# Mutating an antibody Fv against the molybdopterin synthase catalytic subunit

The starting design was an antibody Fv seated over a loop and neighboring helices of a bacterial molybdopterin synthase catalytic subunit, with the heavy chain making most of the contacts. Every structure, gain and loss described here was computed rather than measured.

Target: MGEKDSFRSGTKEKGGKMDLSKMIQTVKQHPRYPKMGMIASHLGVVRETSLKGGTVTGIEIEFDEDAIKRIISNTKQKPGIVEVMIETSSGRLNVGDDIMAVVVGGDTREHVFPALIEAVDMIKREGASKSEIRN

Starting design: VH: QVQLQESGAGLVKPSETLSLTCGVAGGSISNYYWSWIRQPPGKGLEWIGEIDFYGDTNYNPSLKSRVTISVDTSKSQFSLKLSSVTAADTAVYYCARLGSGQEAGPALLYWGQGTLVTVSS VL: DIQMTQSPSILSASVGDRVTITCRASQSIDKFLAWYQQKPGKAPTLVIYDASNLHSGVPSRFSGTESGTEFTLTISSLQPDDFATYYCQQSDDYPFTFGQGTKLEIK

Co-folded model of the target and the binder:
């Protein structure tokens, strides 16, 4: 019965659990996989503590799909980057739930790690609206 | 076994838009790259462009201003539109699926049968 | 654009001959070159990918080699089924250009 239908930018995981291994395997199926020297990933999870202090029990978050698609396209244009895959969870998430996963495949770590970091920063800045749930 | 089939009008008037659809059977449209290639009668192959499974495209610069490739995963189809056609756009049009990292890489692994589109008054 | 120059344009040969077809890239394309076979009225089919890897189901008399920017398709002992037009294609950088083709025909 295998289901193979997943959007690189549009797979929405219910309940905040993402399958990073499946994302990495999808990246390995890229036709230009032979140009990849590495694959790096970022898994964002809901923390119990805010950067502003206090205790957080969850978040409400909504991702802008058009912004995510633009971030993917821009990141793929960077030197040495072959493929970018982003999955997001919108809605109410509890502490410990997965928020987003970003996978970047490219030629060298000098290209891949900076691209991954910038993509994550851009998602947080332009691709999401978030409010923390306390109590 | 993946099977590709081009469909669309075989006759298009000059200045109009050529529109073709490639139906995909026997496999998933997701997780692959798809391409259009054309061949004028008696001539060689010309790469038109490709699209990945999330809709990002790369086009031949010679056609970029006139070409649109799109994918519809719910119908297991991808399509080609070429605007403002002239007699020079008369060709057999092929759709194709690229290989993957484990099979044939970036080569055009599966091809449709091809469909002749004639641009004529 | 990376230009792919095939030679010869037409090759006449007999069954049993060893034939070679050459494709030259205008710049380095690493190993990212494929060879296709096309018979009249049919779609192309993949023969060789990544310059030298034989596609599944292709007879072992076909082989590919590379040296710098020059790529060669060899058929070691030509069979009747091998008379067709052959195209190379680079897939290193957009647009993914084809060579002009080599028609292999009966002498």

Numbering is sequential along each chain. The target's Gln29 to Lys35 stretch lay between the antibody domains, with Pro31 against heavy-chain Tyr33, Leu98 and Pro106. Heavy-chain Glu50 and Asp52 and light-chain Asp92 met positive charges on the target.

## Heavy-chain Asp52 to Glu and Gly99 to Glu

All told, this mutant was predicted to bind far more weakly than the starting design. Asp52 had formed salt bridges with target Arg8 and Lys76, while Gly99 grazed target Gln29 and Pro31. The mutant could not be placed reliably; a longer acid may have misaligned the bridges, or Glu99 crowded its loop.

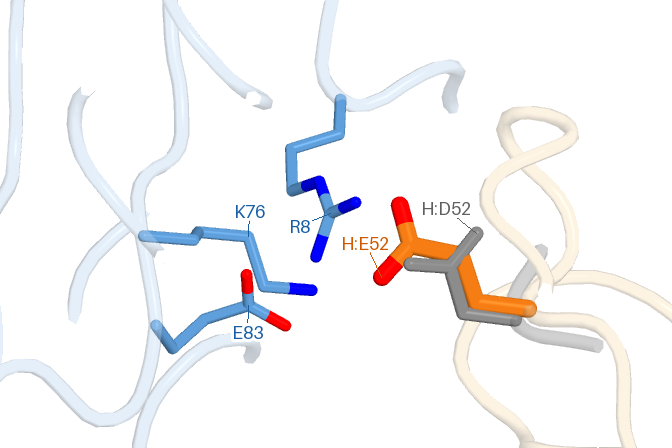
Heavy-chain Asp52 (gray) to Glu (orange), laid onto the earlier pose, with target Arg8, Lys76 and Glu83 (blue). In every panel, a dashed line is a polar contact in that particular model; the text goes by what most predictions agree on, which may be fewer bonds.

## Heavy-chain Ser28 to Asp and Ser100 to Tyr

The computed verdict was detrimental. Ser28 had no persistent contact, but Ser100 had hydrogen-bonded and packed against target Gln29. No dependable pose emerged, possibly because a ring could not fit where the small hydroxyl had.

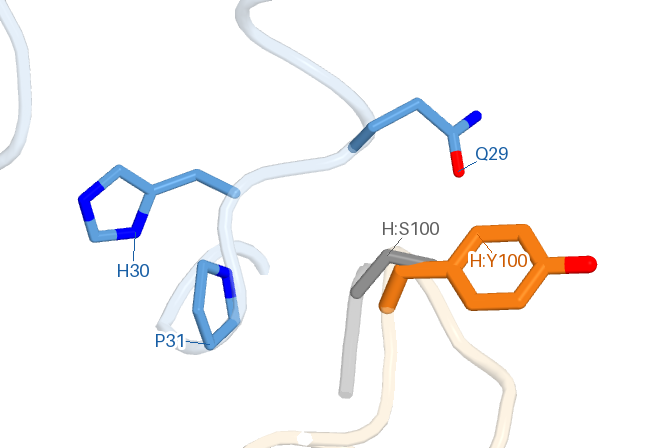
Heavy-chain Ser100 to Tyr, with target Gln29, His30 and Pro31.

## Heavy-chain Leu98 to Phe and light-chain Ser91 to Thr

After these mutations, the antibody was expected to bind more loosely. Leu98 had rested against target Pro31, and Ser91 had brushed target Lys35. The pose became uncertain, suggesting limited room for added bulk.

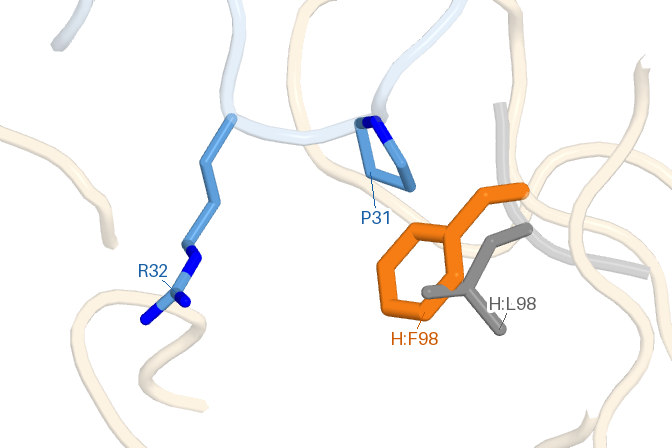
Heavy-chain Leu98 to Phe, with target Pro31 and Arg32.

## Heavy-chain Glu50 to Tyr and Ser100 to Tyr

Predicted binding dropped sharply, and no convincing complex formed. Neutral tyrosine could not reproduce Glu50's salt bridge with target Arg32, which probably compounded any disturbance to Ser100's hydrogen bond with target Gln29.

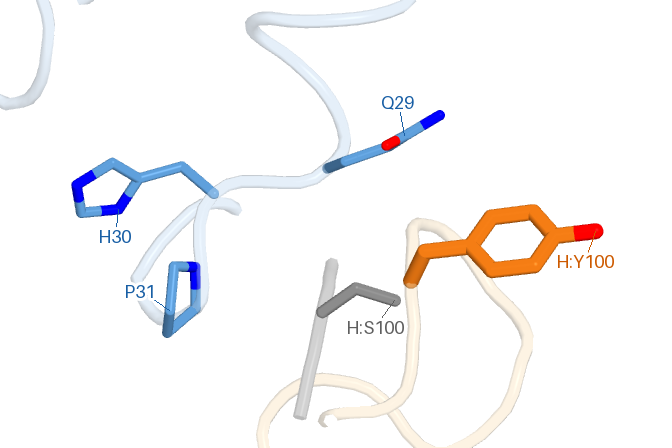
Heavy-chain Ser100 to Tyr, beside target Gln29, His30 and Pro31.

## Heavy-chain Tyr54 to Trp and light-chain Asp92 to Leu

This pair seemed to hurt modelled binding, leaving the pose unresolved. Tyr54 had lain against target Arg8 and Ile72, and Asp92 had held target Lys35 through a backbone hydrogen bond and a salt bridge. Either the larger ring or the missing charge could have been responsible.

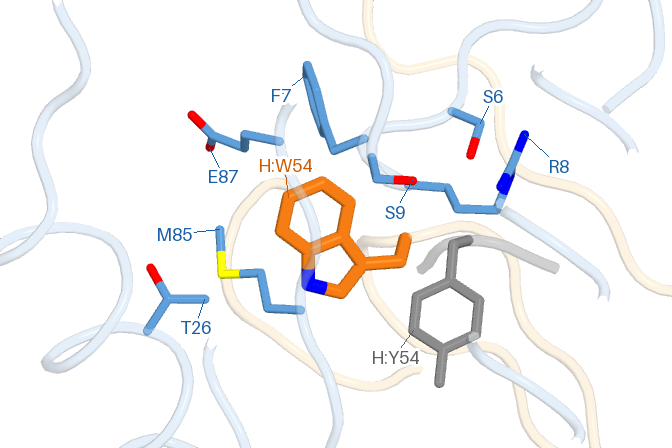
Heavy-chain Tyr54 to Trp, with target Phe7, Arg8, Thr26 and Met85.

## Heavy-chain Gly101 to Tyr and light-chain Ser91 to Asp

Here predicted binding was enhanced, making this the best design so far. Gly101 had made backbone hydrogen bonds with target Gln29 and His30. Tyr101 kept the first and added packing against target Gln29, Pro31, Tyr33 and Pro34, a proline-rich surface well suited to an aromatic ring.

The pose shifted, costing heavy-chain Ser100 its hydrogen bond and heavy-chain Pro106 its packing. Asp91 made no lasting contact, so the tyrosine seemed the likelier contributor, although it was not tested alone.

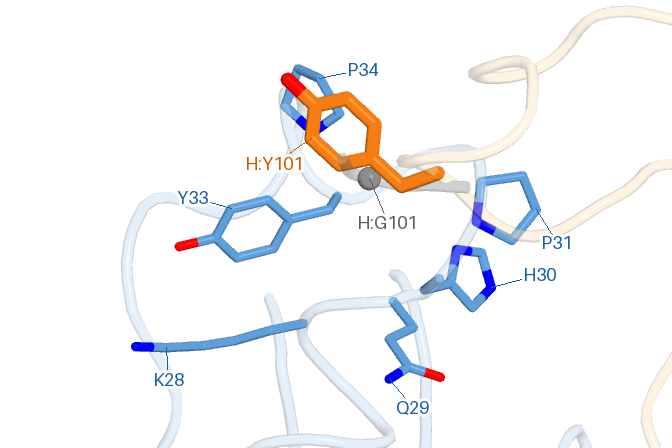
Heavy-chain Gly101 to Tyr, with target Gln29, Pro31, Tyr33 and Pro34.

## Heavy-chain Tyr54 to Asp and Gly99 to Ile

Overall, the mutant was predicted to bind much more weakly than the best design so far. Tyr54 had been packing against target Lys69 and Ile72, with Gly99 just reaching target Pro31. No reliable pose remained. Aspartate would cover isoleucine poorly, and a branched residue may have strained the glycine's loop.

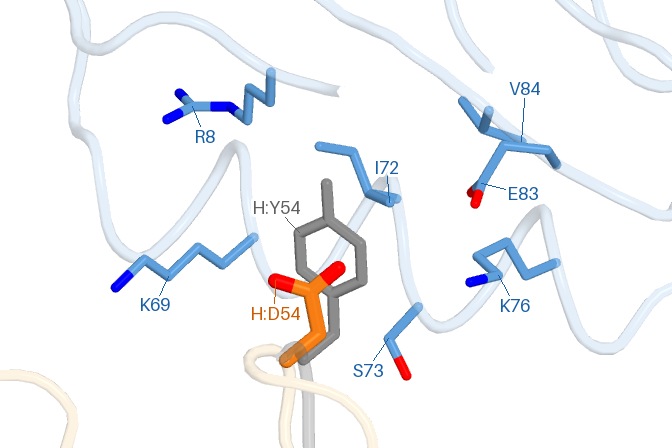
Heavy-chain Tyr54 to Asp, laid onto the earlier pose, with target Lys69, Ile72 and Lys76.

## Heavy-chain Ser28 to Asn and Asp56 to Gln

The calculation judged these mutations beneficial, and both were carried forward. Asn28 made glancing contact with target Glu3, Ser6 and Arg8, where serine had no steady partner. Gln56 traded aspartate's hydrogen bonds to target Ser73 and Gln77 for packing against Gln77. These contacts did not clearly explain the gain.

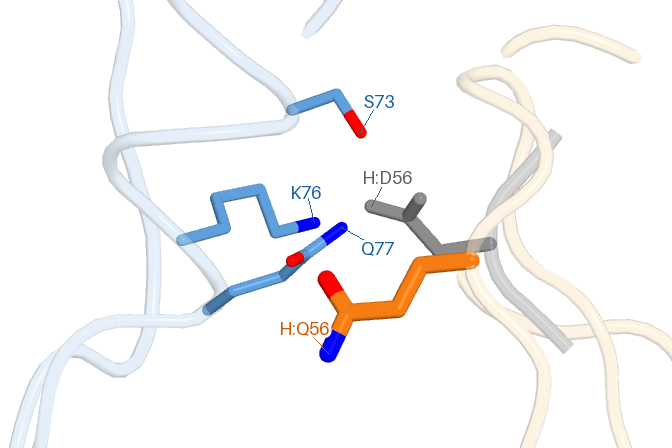
Heavy-chain Asp56 to Gln, with target Ser73, Lys76 and Gln77.

## Heavy-chain Tyr54 to Arg and Tyr101 to Gly

With these changes, much looser binding was expected. Tyr54 had bonded to the backbone of target Phe7 and packed against target Lys69 and Ile72. In a shifted pose, Arg54 paired with target Glu83 and bonded to the Val84 backbone, but sat near the positive target Lys76. Gly101 offered only backbone hydrogen bonds. Repulsion and the loss of both rings plausibly outweighed the new salt bridge.

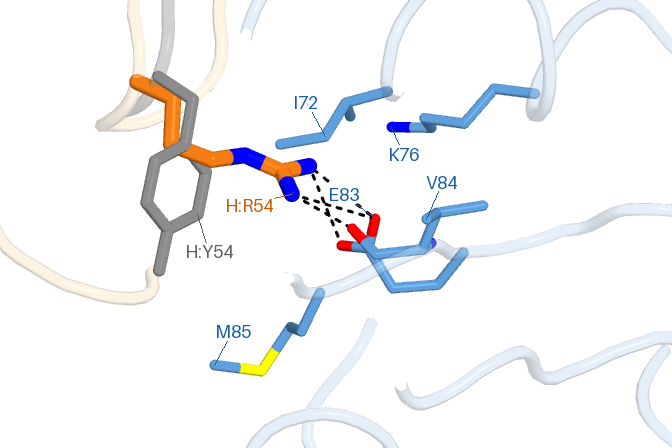
Heavy-chain Tyr54 to Arg, the old binder laid onto the new pose, with target Lys76, Glu83 and Val84.

## Heavy-chain Tyr101 to Ile and Tyr110 to Lys

Computed binding fell steeply, with no trustworthy pose. Isoleucine presumably could not match Tyr101's flat contact with target Pro31, Tyr33 and Pro34. Tyr110 had only skimmed target Glu3, though replacing it may have unsettled its own loop.

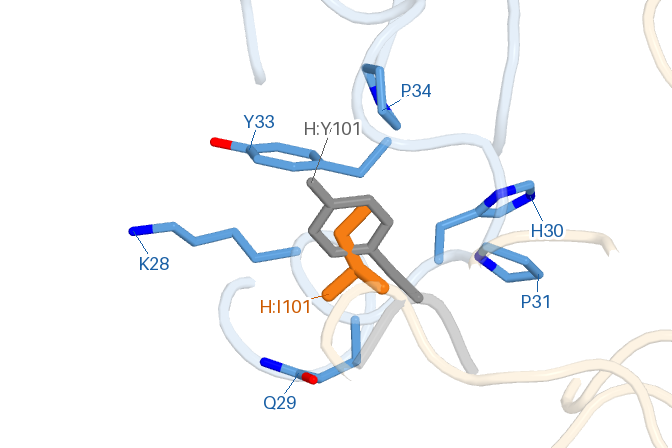
Heavy-chain Tyr101 to Ile, with target Gln29, Pro31, Tyr33 and Pro34.

## Heavy-chain Gly26 to Trp and Gly105 to Ile

These mutations appeared to hurt predicted binding badly. Gly26 had only just reached target Glu3, and Gly105 target Pro31, so lost contacts explained little. The mutant had no settled placement; perhaps the loops needed glycine's small size or flexibility.

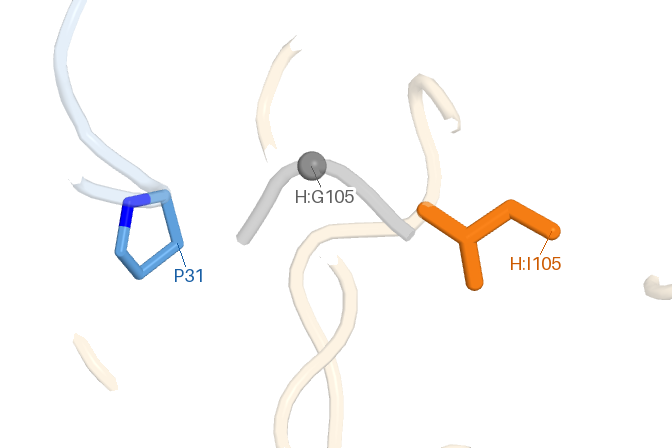
Heavy-chain Gly105 to Ile, with target Pro31.

## Heavy-chain Tyr54 to Arg and Gln102 to Pro

In this mutant, modelled binding was greatly diminished. Arg54 again exchanged tyrosine's packing for a salt bridge with target Glu83, close to target Lys76. Pro102 lost glutamine's faint contacts with target Lys28 and Gln29, and as the pose moved, heavy-chain Tyr101 slipped off target Tyr33. A second large loss cast suspicion on the arginine, though proline may also have distorted its loop.

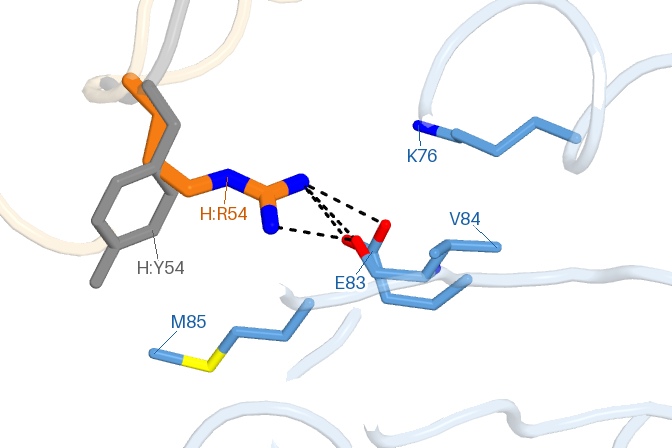
Heavy-chain Tyr54 to Arg, the old binder laid onto the new pose, with target Lys76, Glu83 and Met85.

## Heavy-chain Asn28 to Gln and Leu98 to Asn

Taken together, these mutations gave far weaker predicted binding and an uncertain pose. Asn28 had only brushed the target's N-terminal segment, whereas Leu98 had packed against target Pro31. A polar amide was probably a poor partner for that nonpolar ring.

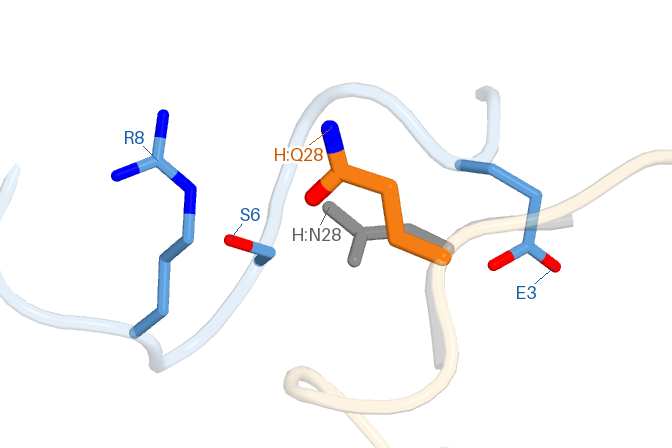
Heavy-chain Asn28 to Gln, laid onto the earlier pose, with target Glu3, Ser6 and Arg8.

## Heavy-chain Asn28 to Ser and light-chain Asp92 to Glu

The predicted effect was strongly detrimental. Glu92 kept the backbone hydrogen bond to target Lys35 but lost the salt bridge, suggesting that side-chain length mattered as well as charge. Ser28 gave up asparagine's faint contacts. In the altered pose, heavy-chain Tyr33 gained hydrogen bonds to target Lys76 and Glu83, apparently too little to compensate.

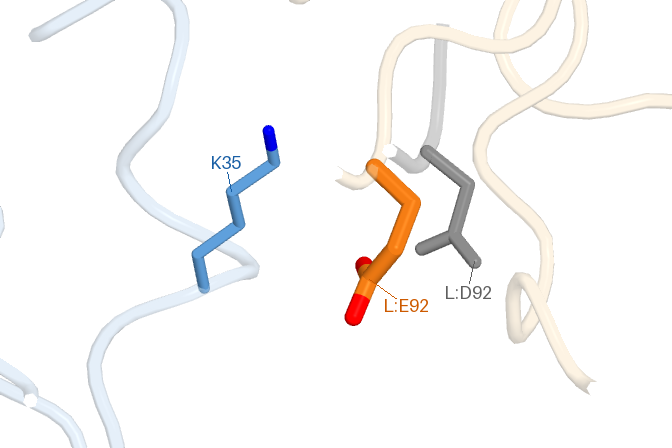
Light-chain Asp92 to Glu, with target Lys35.

## Heavy-chain Pro106 to Gly and light-chain Asp91 to Ser

After this pair, the antibody was expected to bind more tightly, and it became the best design so far. Locally, little changed: Pro106 had grazed target Pro31 and Arg32, Gly106 grazed only Pro31, and the restored Ser91 just reached Arg32.

The pose shifted, however, bringing heavy-chain Ile29 against target Phe7, while heavy-chain Asn31 hydrogen-bonded to target Arg8 and packed against target Thr26. Some packing against target Arg32 and Lys69 was lost. A more flexible loop may have allowed this reseating.

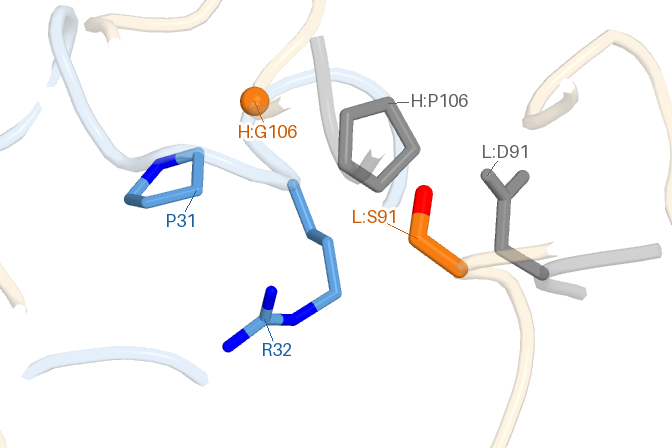
Heavy-chain Pro106 to Gly and light-chain Asp91 to Ser, with target Pro31 and Arg32.

## Heavy-chain Gly55 to Glu and Gly99 to Glu

Predicted binding dropped. Gly55 had skimmed target Asp5 and Ser6; Glu55 instead formed a salt bridge with target Lys69. Glu99, like the glycine, hardly engaged target Pro31. New hydrogen bonds appeared elsewhere, but heavy-chain Ile29 and Trp34 left target Phe7, and heavy-chain Asn31 left target Thr26. That packing was apparently worth more than the polar gains.

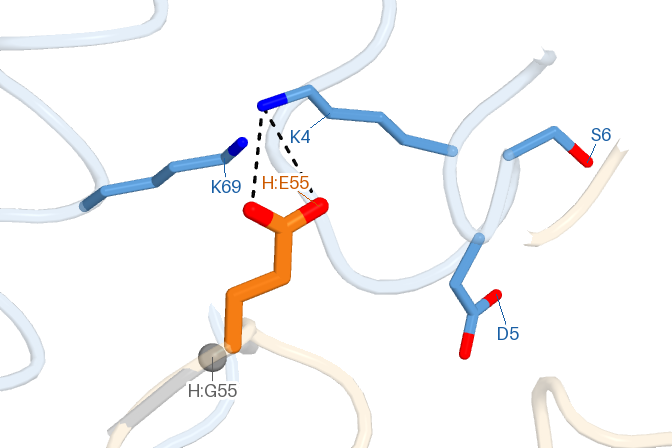
Heavy-chain Gly55 to Glu, with target Asp5, Ser6 and Lys69.

## Heavy-chain Ser30 to Asn and Tyr33 to Val

This combination seemed to damage computed binding severely. Heavy-chain Tyr33 had hydrogen-bonded to target His30, Lys76 and Glu83 while packing against His30 and Pro31. Valine, lacking both reach and hydroxyl, merely brushed target Phe7 and Pro31, which probably explained much of the loss. Asn30 lost serine's slight contacts, and the shifted pose broke further interactions with target Phe7 and Arg8.

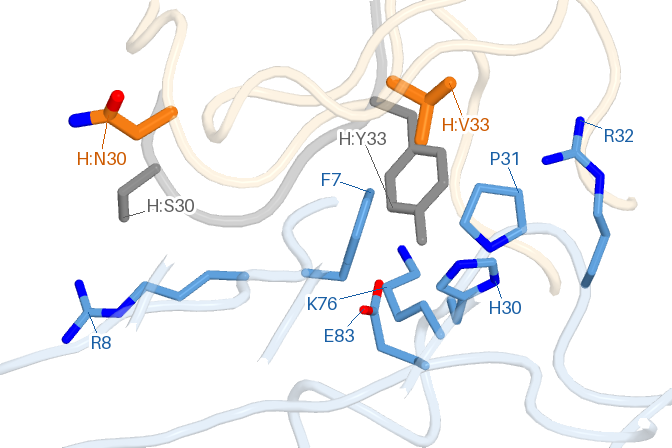
Heavy-chain Tyr33 to Val and Ser30 to Asn, with target Phe7, His30, Pro31, Lys76 and Glu83.

## The final design and the target's preferences

The best design overall carried heavy-chain Ser28 to Asn, Asp56 to Gln, Gly101 to Tyr and Pro106 to Gly, with the original light chain. It was predicted to bind far better than the start, through a confidently modelled interface.

Final design: VH: QVQLQESGAGLVKPSETLSLTCGVAGGNISNYYWSWIRQPPGKGLEWIGEIDFYGQTNYNPSLKSRVTISVDTSKSQFSLKLSSVTAADTAVYYCARLGSYQEAGGALLYWGQGTLVTVSS VL: DIQMTQSPSILSASVGDRVTITCRASQSIDKFLAWYQQKPGKAPTLVIYDASNLHSGVPSRFSGTESGTEFTLTISSLQPDDFATYYCQQSDDYPFTFGQGTKLEIK

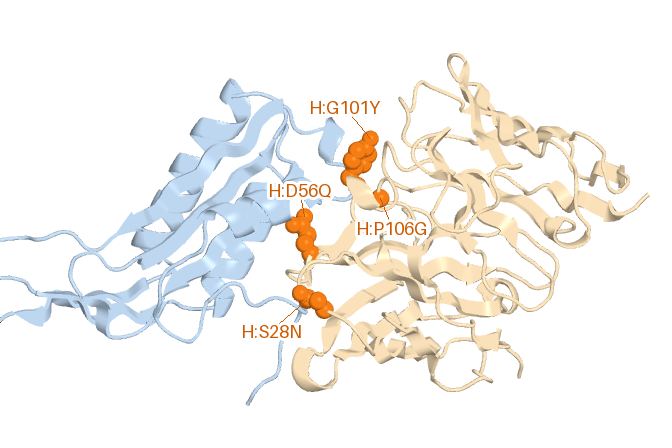
The final complex, with the target pale blue, the binder pale orange and side chains differing from the start as orange spheres.

Because mutations came in pairs, preferences at single positions remain inferences. The predictions favored enclosing target Pro31 with heavy-chain tyrosines at 33 and 101 and leucine at 98. They also favored tyrosine at heavy-chain 54, against target Arg8, Ile72 and Met85, and a nonpolar seat for target Phe7, supplied by heavy-chain Ile29 and Trp34 with framework Val71, Thr73 and Phe78.

Around that packing, they favored acids of the original length: heavy-chain Glu50 for target Arg32, heavy-chain Asp52 for target Lys76, and light-chain Asp92 for target Lys35. They disfavored lengthening those aspartates, placing a charge at heavy-chain 54, enlarging heavy-chain Gly26, Gly99, Ser100 or Gly105, and gaining a salt bridge at the expense of aromatic packing.